# Edits to a minibinder directed at CutA

## Sequences and site

The target was the divalent-cation tolerance protein CutA from Gammaproteobacteria: MNETITIFCTCPDEETAGRLAEGLVEARHAACVNILPGVRSVYRWEDRVERAREALMIIKTTSTHFFVIERWMAEHHPYDVPELVAVRAEHVSEPYLAWLRQSVSV

The starting design was a minibinder of 74 residues: NREIRLLEEVLRDLLRALAYILNNPGADEEARRRQQSRRGVDRSLPPFSSWTREQLIRRIGEVERFIERLEAQQ

Predicted starting complex, target first:
Amino acid sequence: MNETITIFCTCPDEETAGRLAEGLVEARHAACVNILPGVRSVYRWEDRVERAREALMIIKTTSTHFFVIERWMAEHHPYDVPELVAVRAEHVSEPYLAWLRQSVSV
Amino acid sequence: NREIRLLEEVLRDLLRALAYILNNPGADEEARRRQQSRRGVDRSLPPFSSWTREQLIRRIGEVERFIERLEAQQ
């Protein structure tokens, strides 16, 4: 039920990713967020192939927090349709799991 | 209980967004149009303001079921 998940979310730039990451950790919705700059995105928009430079957030949390983070992103993310794709962790080392769960609890 | 309270807040915001669509003709179609753009977000609007009626209904059901499962585990 309350599995460890990793959420992938793209942002227009590192400054935006940093702001969102700090907010998520401060609110205890995520245990940790990695930010990768220099993401080249290629996608179709209005029947044209578009290209953008973005930053990638890798959000570590529990499955309970997915919907909370989705609401957070609906409020704070600059995109109307932000990328939020979660994958379930097959295995998590025990000390890291303990730390992760503590980080998102009160 | 913190997790359940947080999910109840999510549910409240989803329901508020759905009520807006149901009370305002054309809002659902406007949401569909806005989702064709990755930009142009109006930060003054409440959470889920850009979601369609179908998306809101589906997510409400998912969150309700998740809360029920958490409550059953207590």

The site centred on a target helix bearing T64, F67, V68, E70 and R71, and continued into the loop P78–V81 and the strand residues Y43, W45 and E54. The binder's first and third helices lay against the target helix, while its second helix and the following loop reached towards D80 and the strands.

Nothing was assayed: all structures and effects on binding were predicted by a model. Each variant was made from, and compared with, the best design so far, here called the template.

## F48M

Binder loop residue F48 rested on the target's R71 and A74. For predicted binding, F48M was inconsequential, and it was not adopted. Methionine reached R71 but not A74, suggesting that a flexible hydrophobic chain could stand in for the ring.

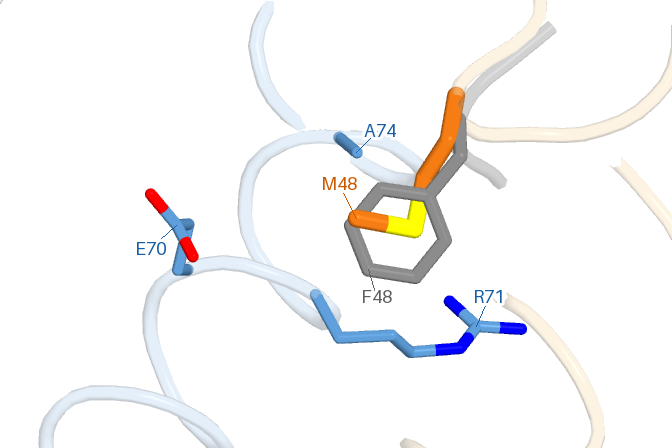
F48M near target E70, R71 and A74, with the old side chain gray, the new one orange and target residues blue. In every panel, a dashed line is a polar contact in that particular model; a bond that most other predictions lack is treated as absent in the text.

## F66E

In the binder's third helix, F66 lay against target M1, T64 and F67. The predicted effect of F66E was that binding became neither stronger nor weaker, so the template stood. Glutamate still touched F67 and hydrogen-bonded to T64, which may have offset the lost aromatic packing.

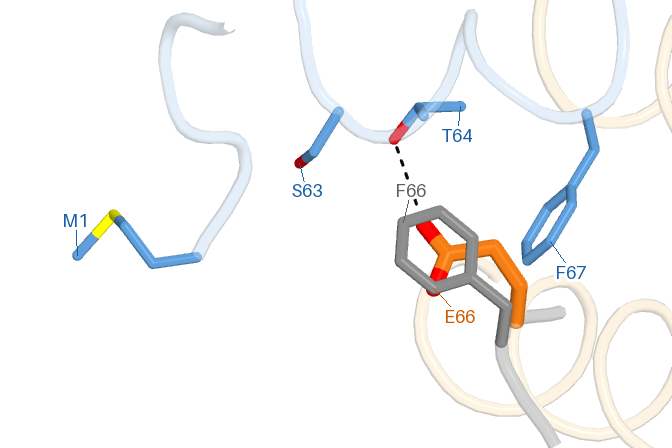
F66E near target M1, T64 and F67.

## V41Y, R43L and W51N

These edits replaced binder loop residues: V41 touched target P78 and D80, R43 sat near the like charge of target R19, and W51 lay on target E70. One would expect this variant to bind far more weakly than the template, and it was discarded. It could not be placed reliably on CutA, leaving the responsible edit unknown.

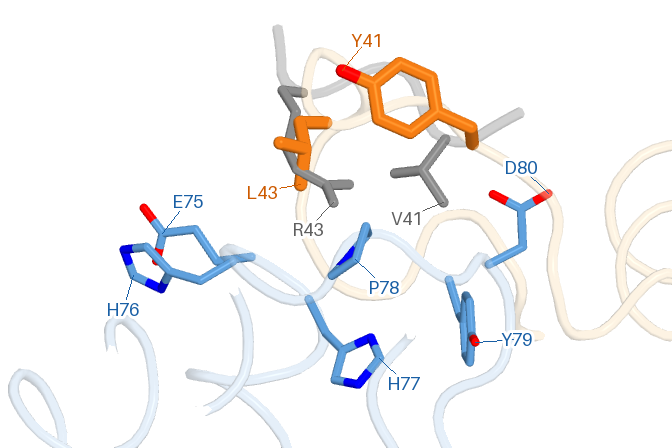
V41Y and R43L beside target residues E75 to D80.

## L7H, S37Q and W51N

Binder L7, in the first helix, contacted target F67. In the loop, S37 grazed target W45 and D80, and W51 lay on target E70. For modelled binding, the combination was harmful and was dropped. No dependable complex emerged. Histidine may have been too polar beside F67, although W51N, shared with the previous variant, was also a possible cause.

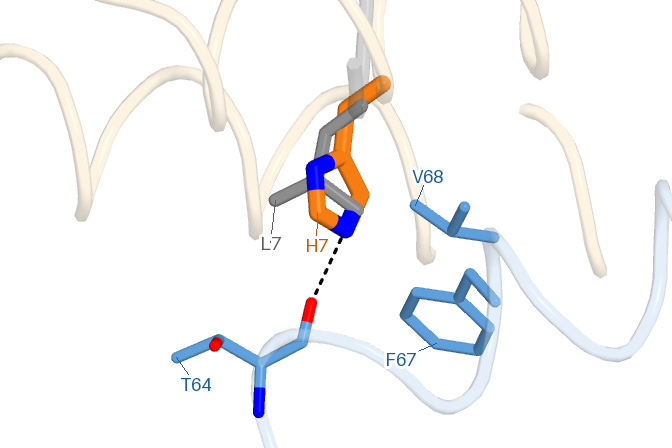
L7H near target T64, F67 and V68.

## S50M, R69M and Q73V

Binder loop residue S50 touched target D80 and hydrogen-bonded to its backbone, while R69 and Q73 in the third helix met target M1. The predicted effect of these edits was weaker binding, and they were rejected. M69 stayed on M1, but V73 only brushed it, and M50 scarcely reached D80. Losing the serine's hydrogen bond plausibly contributed, despite a new salt bridge from binder E9 to target R71.

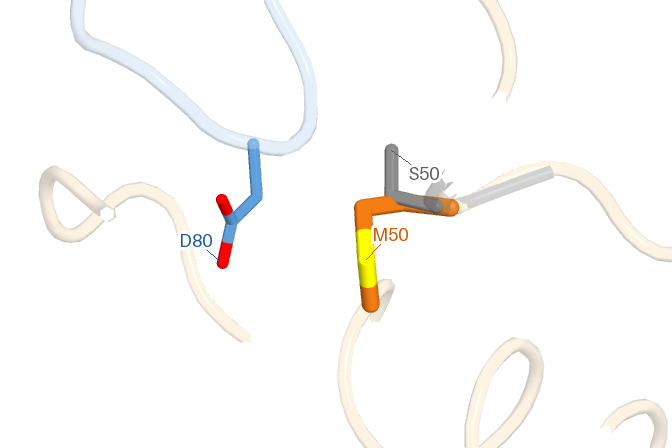
S50M beside target D80.

## E3L and V41A

E3, early in the binder's first helix, contacted target T64, and loop residue V41 touched target P78 and D80. One would expect this variant to bind more tightly, and it became the template.

L3 packed against target T64, H65 and V106 and formed a backbone hydrogen bond with V106, while binder R2 lost its hold there. A41 lay against target P78, Y79 and D80, its backbone bonding to that of P78. Leucine probably offered a better nonpolar surface, and alanine may have let the loops approach, but their contributions were not separated.

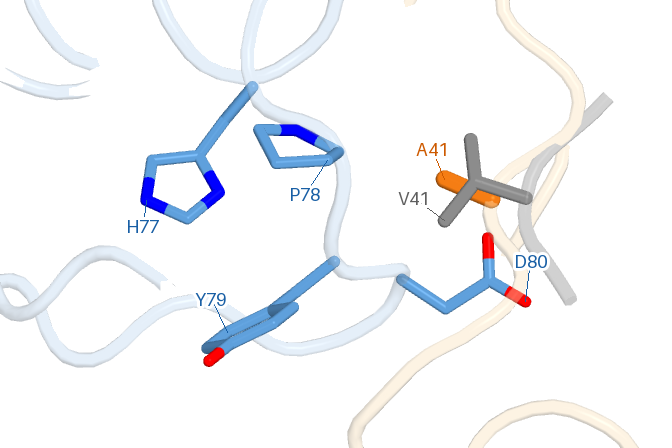
V41A beside target H77, P78, Y79 and D80.

## P47L

Binder loop residue P47 lay on target R71, A74 and E75. For predicted binding, P47L was beneficial, and it was carried forward. Leucine stayed on R71 and E75, and the larger changes occurred nearby. Binder R39 exchanged its contacts with target Y79 for a backbone hydrogen bond to D80, and binder R43 bonded to the backbone of target A74. Removing proline's constraint may have allowed the loop to settle more favorably.

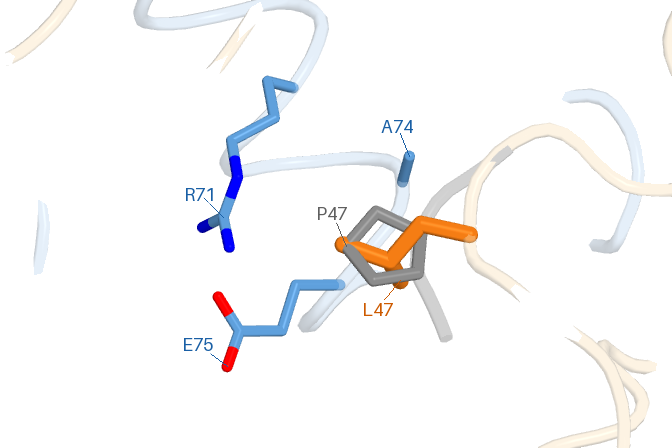
P47L near target R71, A74 and E75.

## D13Y, F48Y and R59M

In the binder's first helix, D13 formed a salt bridge with target R71, and loop residue F48 rested on R71 and A74. R59, in the third helix, lay on target F67 and paired with E70. The computed effect was much weaker binding, and the template was retained. The complex had no reliable arrangement. Removing both salt bridges was a plausible cause, though the added hydroxyl at position 48 could not be excluded.

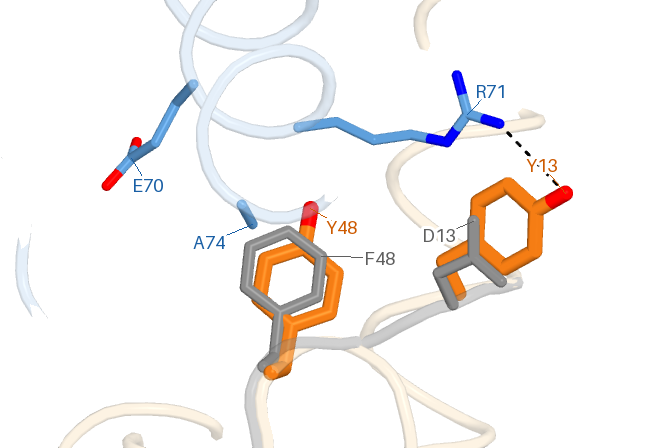
F48Y and D13Y near target E70, R71 and A74.

## L15R, G40N and L70M

Binder L15 and L70, in the first and third helices, had no consistent contact with CutA, and loop residue G40 only skimmed target P78 and D80. One would expect this variant to bind more tightly, and it replaced the template. R15 remained out of contact, N40 brushed target P78 to D80, M70 brushed target M1, and binder R34 gained packing on D80. These modest changes did not clearly explain the gain.

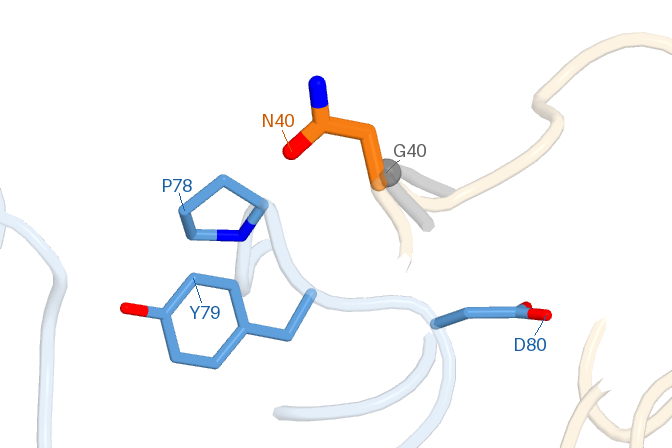
G40N beside target P78, Y79 and D80.

## D13N and R38E

Binder D13 paired with target R71, while loop residue R38 lay on target Y43 and paired with E54. For modelled binding, these edits were very harmful and were abandoned. The binder could no longer be positioned with confidence. Neutralizing one salt bridge and setting like charges together at the other could each have contributed.

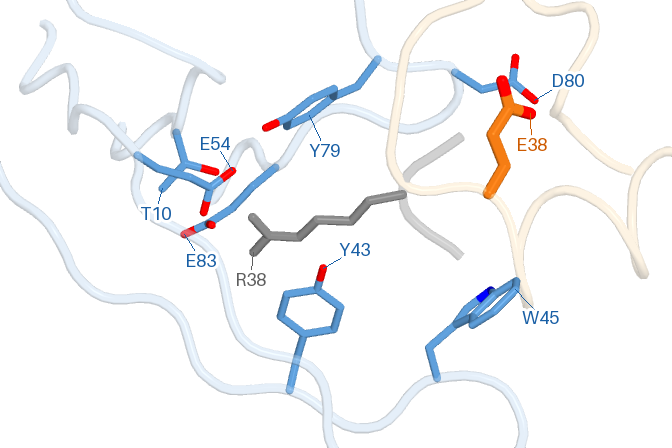
R38E near target Y43, W45 and E54, with the variant laid onto the earlier design's pose.

## R38W and R59K

Binder R38 engaged target Y43 and E54, and R59 engaged target F67 and E70. The expected effect of replacing both was weaker binding, so neither edit was kept. K59 preserved the F67 contact and the E70 salt bridge, whereas W38 left the strands for target D80. Loss of the E54 pairing therefore seemed the likelier cause.

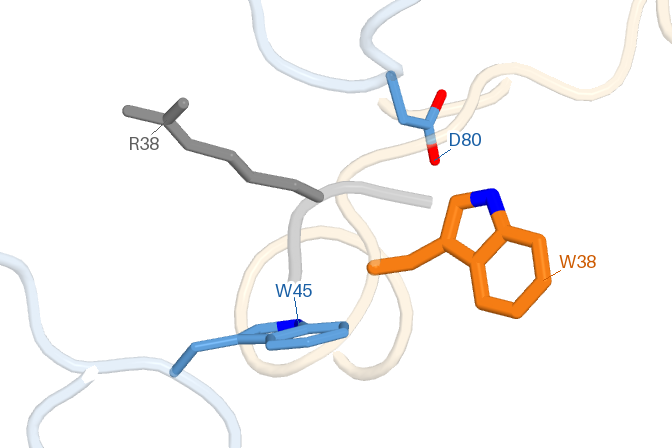
R38W near target W45 and D80, with the old binder laid onto the new pose.

## L3Y and R59I

Binder L3 touched target T64 and H65 and shared a backbone hydrogen bond with V106; R59 lay on target F67 and paired with E70. One would expect this variant to bind far more weakly, and it was set aside. Y3 packed on T64, H65 and V68 and bonded to the backbones of T64 and H65, but lost V106. I59 kept F67 but could not pair with E70. Either loss may have mattered.

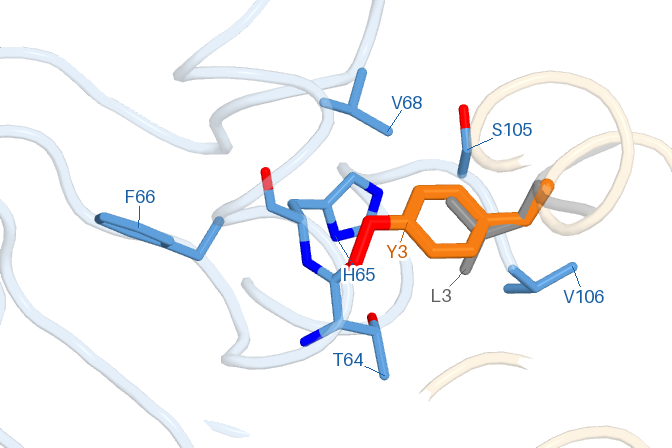
L3Y near target T64, H65, V68 and V106.

## R34I and Q36R

In the binder's second helix, R34 formed a salt bridge with target D80, and Q36 made a backbone hydrogen bond to target W45. For predicted binding, the pair was inconsequential, and the template stayed. I34 merely grazed W45, while R36 took over the salt bridge. Apparently either position could supply the positive charge.

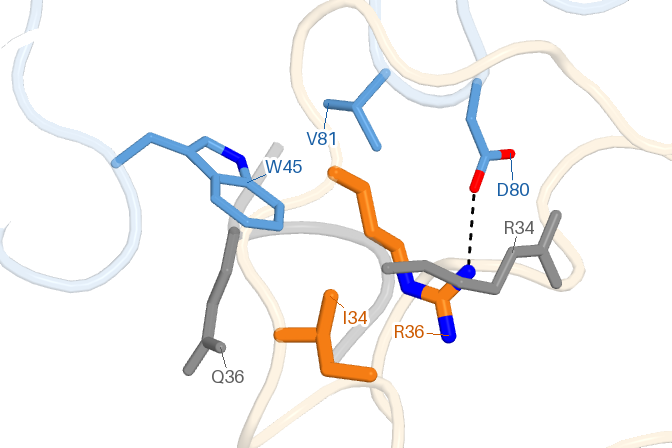
R34I and Q36R near target W45, D80 and V81, with the old binder laid onto the new pose.

## S50Y

Binder loop residue S50 hydrogen-bonded to the backbone of target D80. The predicted effect of S50Y was much weaker binding, and it was rejected. Tyrosine lay against D80 without that bond, while binder R34 and S37 lost packing on target D80 and W45, respectively. Together with the earlier methionine variant, this suggested that the position needed a small hydrogen-bonding side chain.

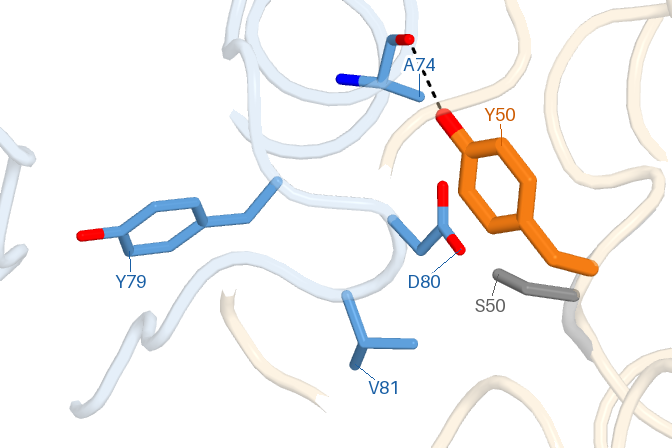
S50Y near target A74, Y79, D80 and V81.

## L6F, A41K and Q73N

Binder L6, in the first helix, packed on target H29 and V68. Loop residue A41 shared a backbone bond with target P78, and Q73 in the third helix skimmed target M1. One would expect this variant to bind more weakly, and it was not adopted. F6 and N73 retained the old contacts. K41 added bonds to the target backbone at A74, H77 and Y79, but binder R43 lost its own to A74 and H77. Lysine may simply have displaced a better-placed arginine.

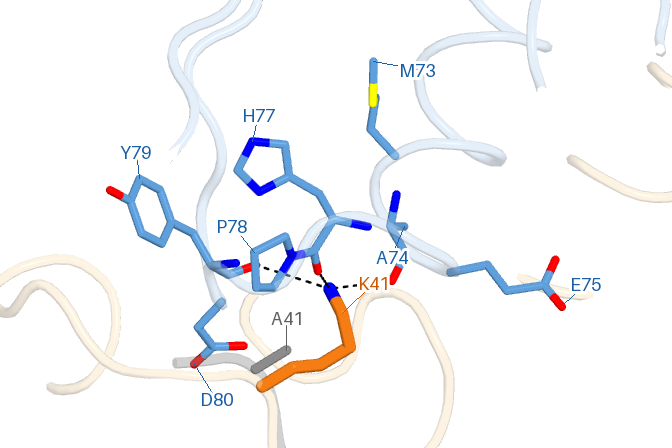
A41K near target A74, H77, P78 and Y79.

## D42Y

Binder loop residue D42 made only glancing contact with target D80. For modelled binding, D42Y was very harmful and was discarded. Tyrosine itself hardly touched P78 and D80, yet binder R34 lost packing on D80, and Q36 and R43 lost hydrogen bonds to target W45 and A74. Aspartate may have supported the loop's shape.

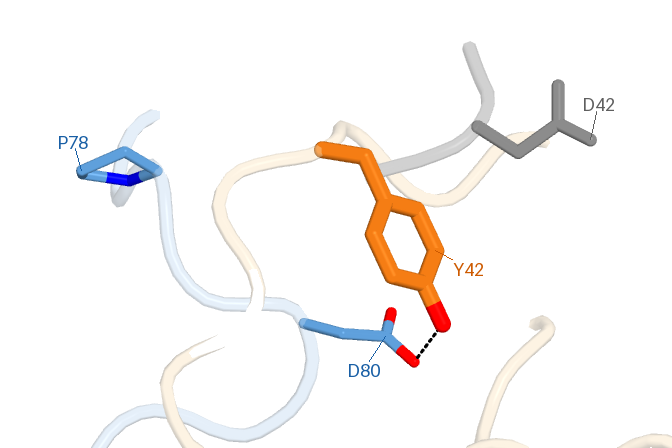
D42Y near target P78 and D80, with the old binder laid onto the new pose.

## The final design

The best design carried E3L, L15R, G40N, V41A, P47L and L70M. Its interface was modelled with confidence, and it was predicted to bind far better than the starting design.

Its sequence was: NRLIRLLEEVLRDLRRALAYILNNPGADEEARRRQQSRRNADRSLPLFSSWTREQLIRRIGEVERFIERMEAQQ

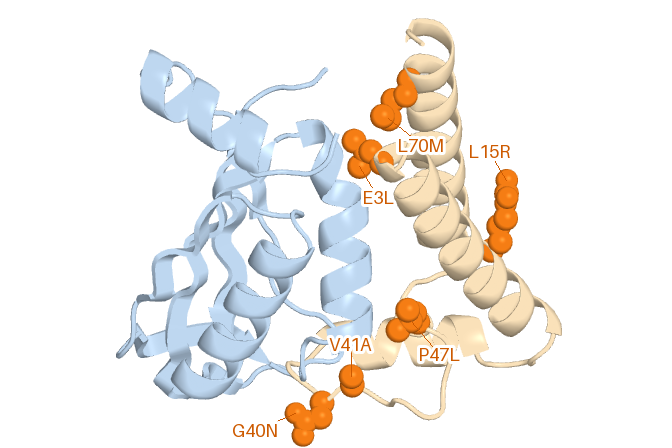
The final complex, with the target pale blue, the binder pale orange and the side chains differing from the start as orange spheres.

## What CutA wants from a binder

The predictions favored nonpolar cover for the target helix around T64, F67 and V68, supplied by binder L3, L6, L7, V10 and V63, with L47 and F48 over target R71 and A74. Methionine at binder position 48 and glutamate at 66 were tolerated.

They also favored complementary charges: binder D13 for target R71, R38 for E54, a basic residue at 59 for E70, and arginine at 34 or 36 for D80. Variants that lost any of the first three pairings fared worse, although each carried other edits.

Along target A74 to D80, the predictions favored hydrogen bonds to the backbone, made by the main chain of binder R39 and A41 and the side chains of R43 and S50. They argued against bulk in this binder loop, most clearly tyrosine at 42 or 50, and less certainly a large residue at 41.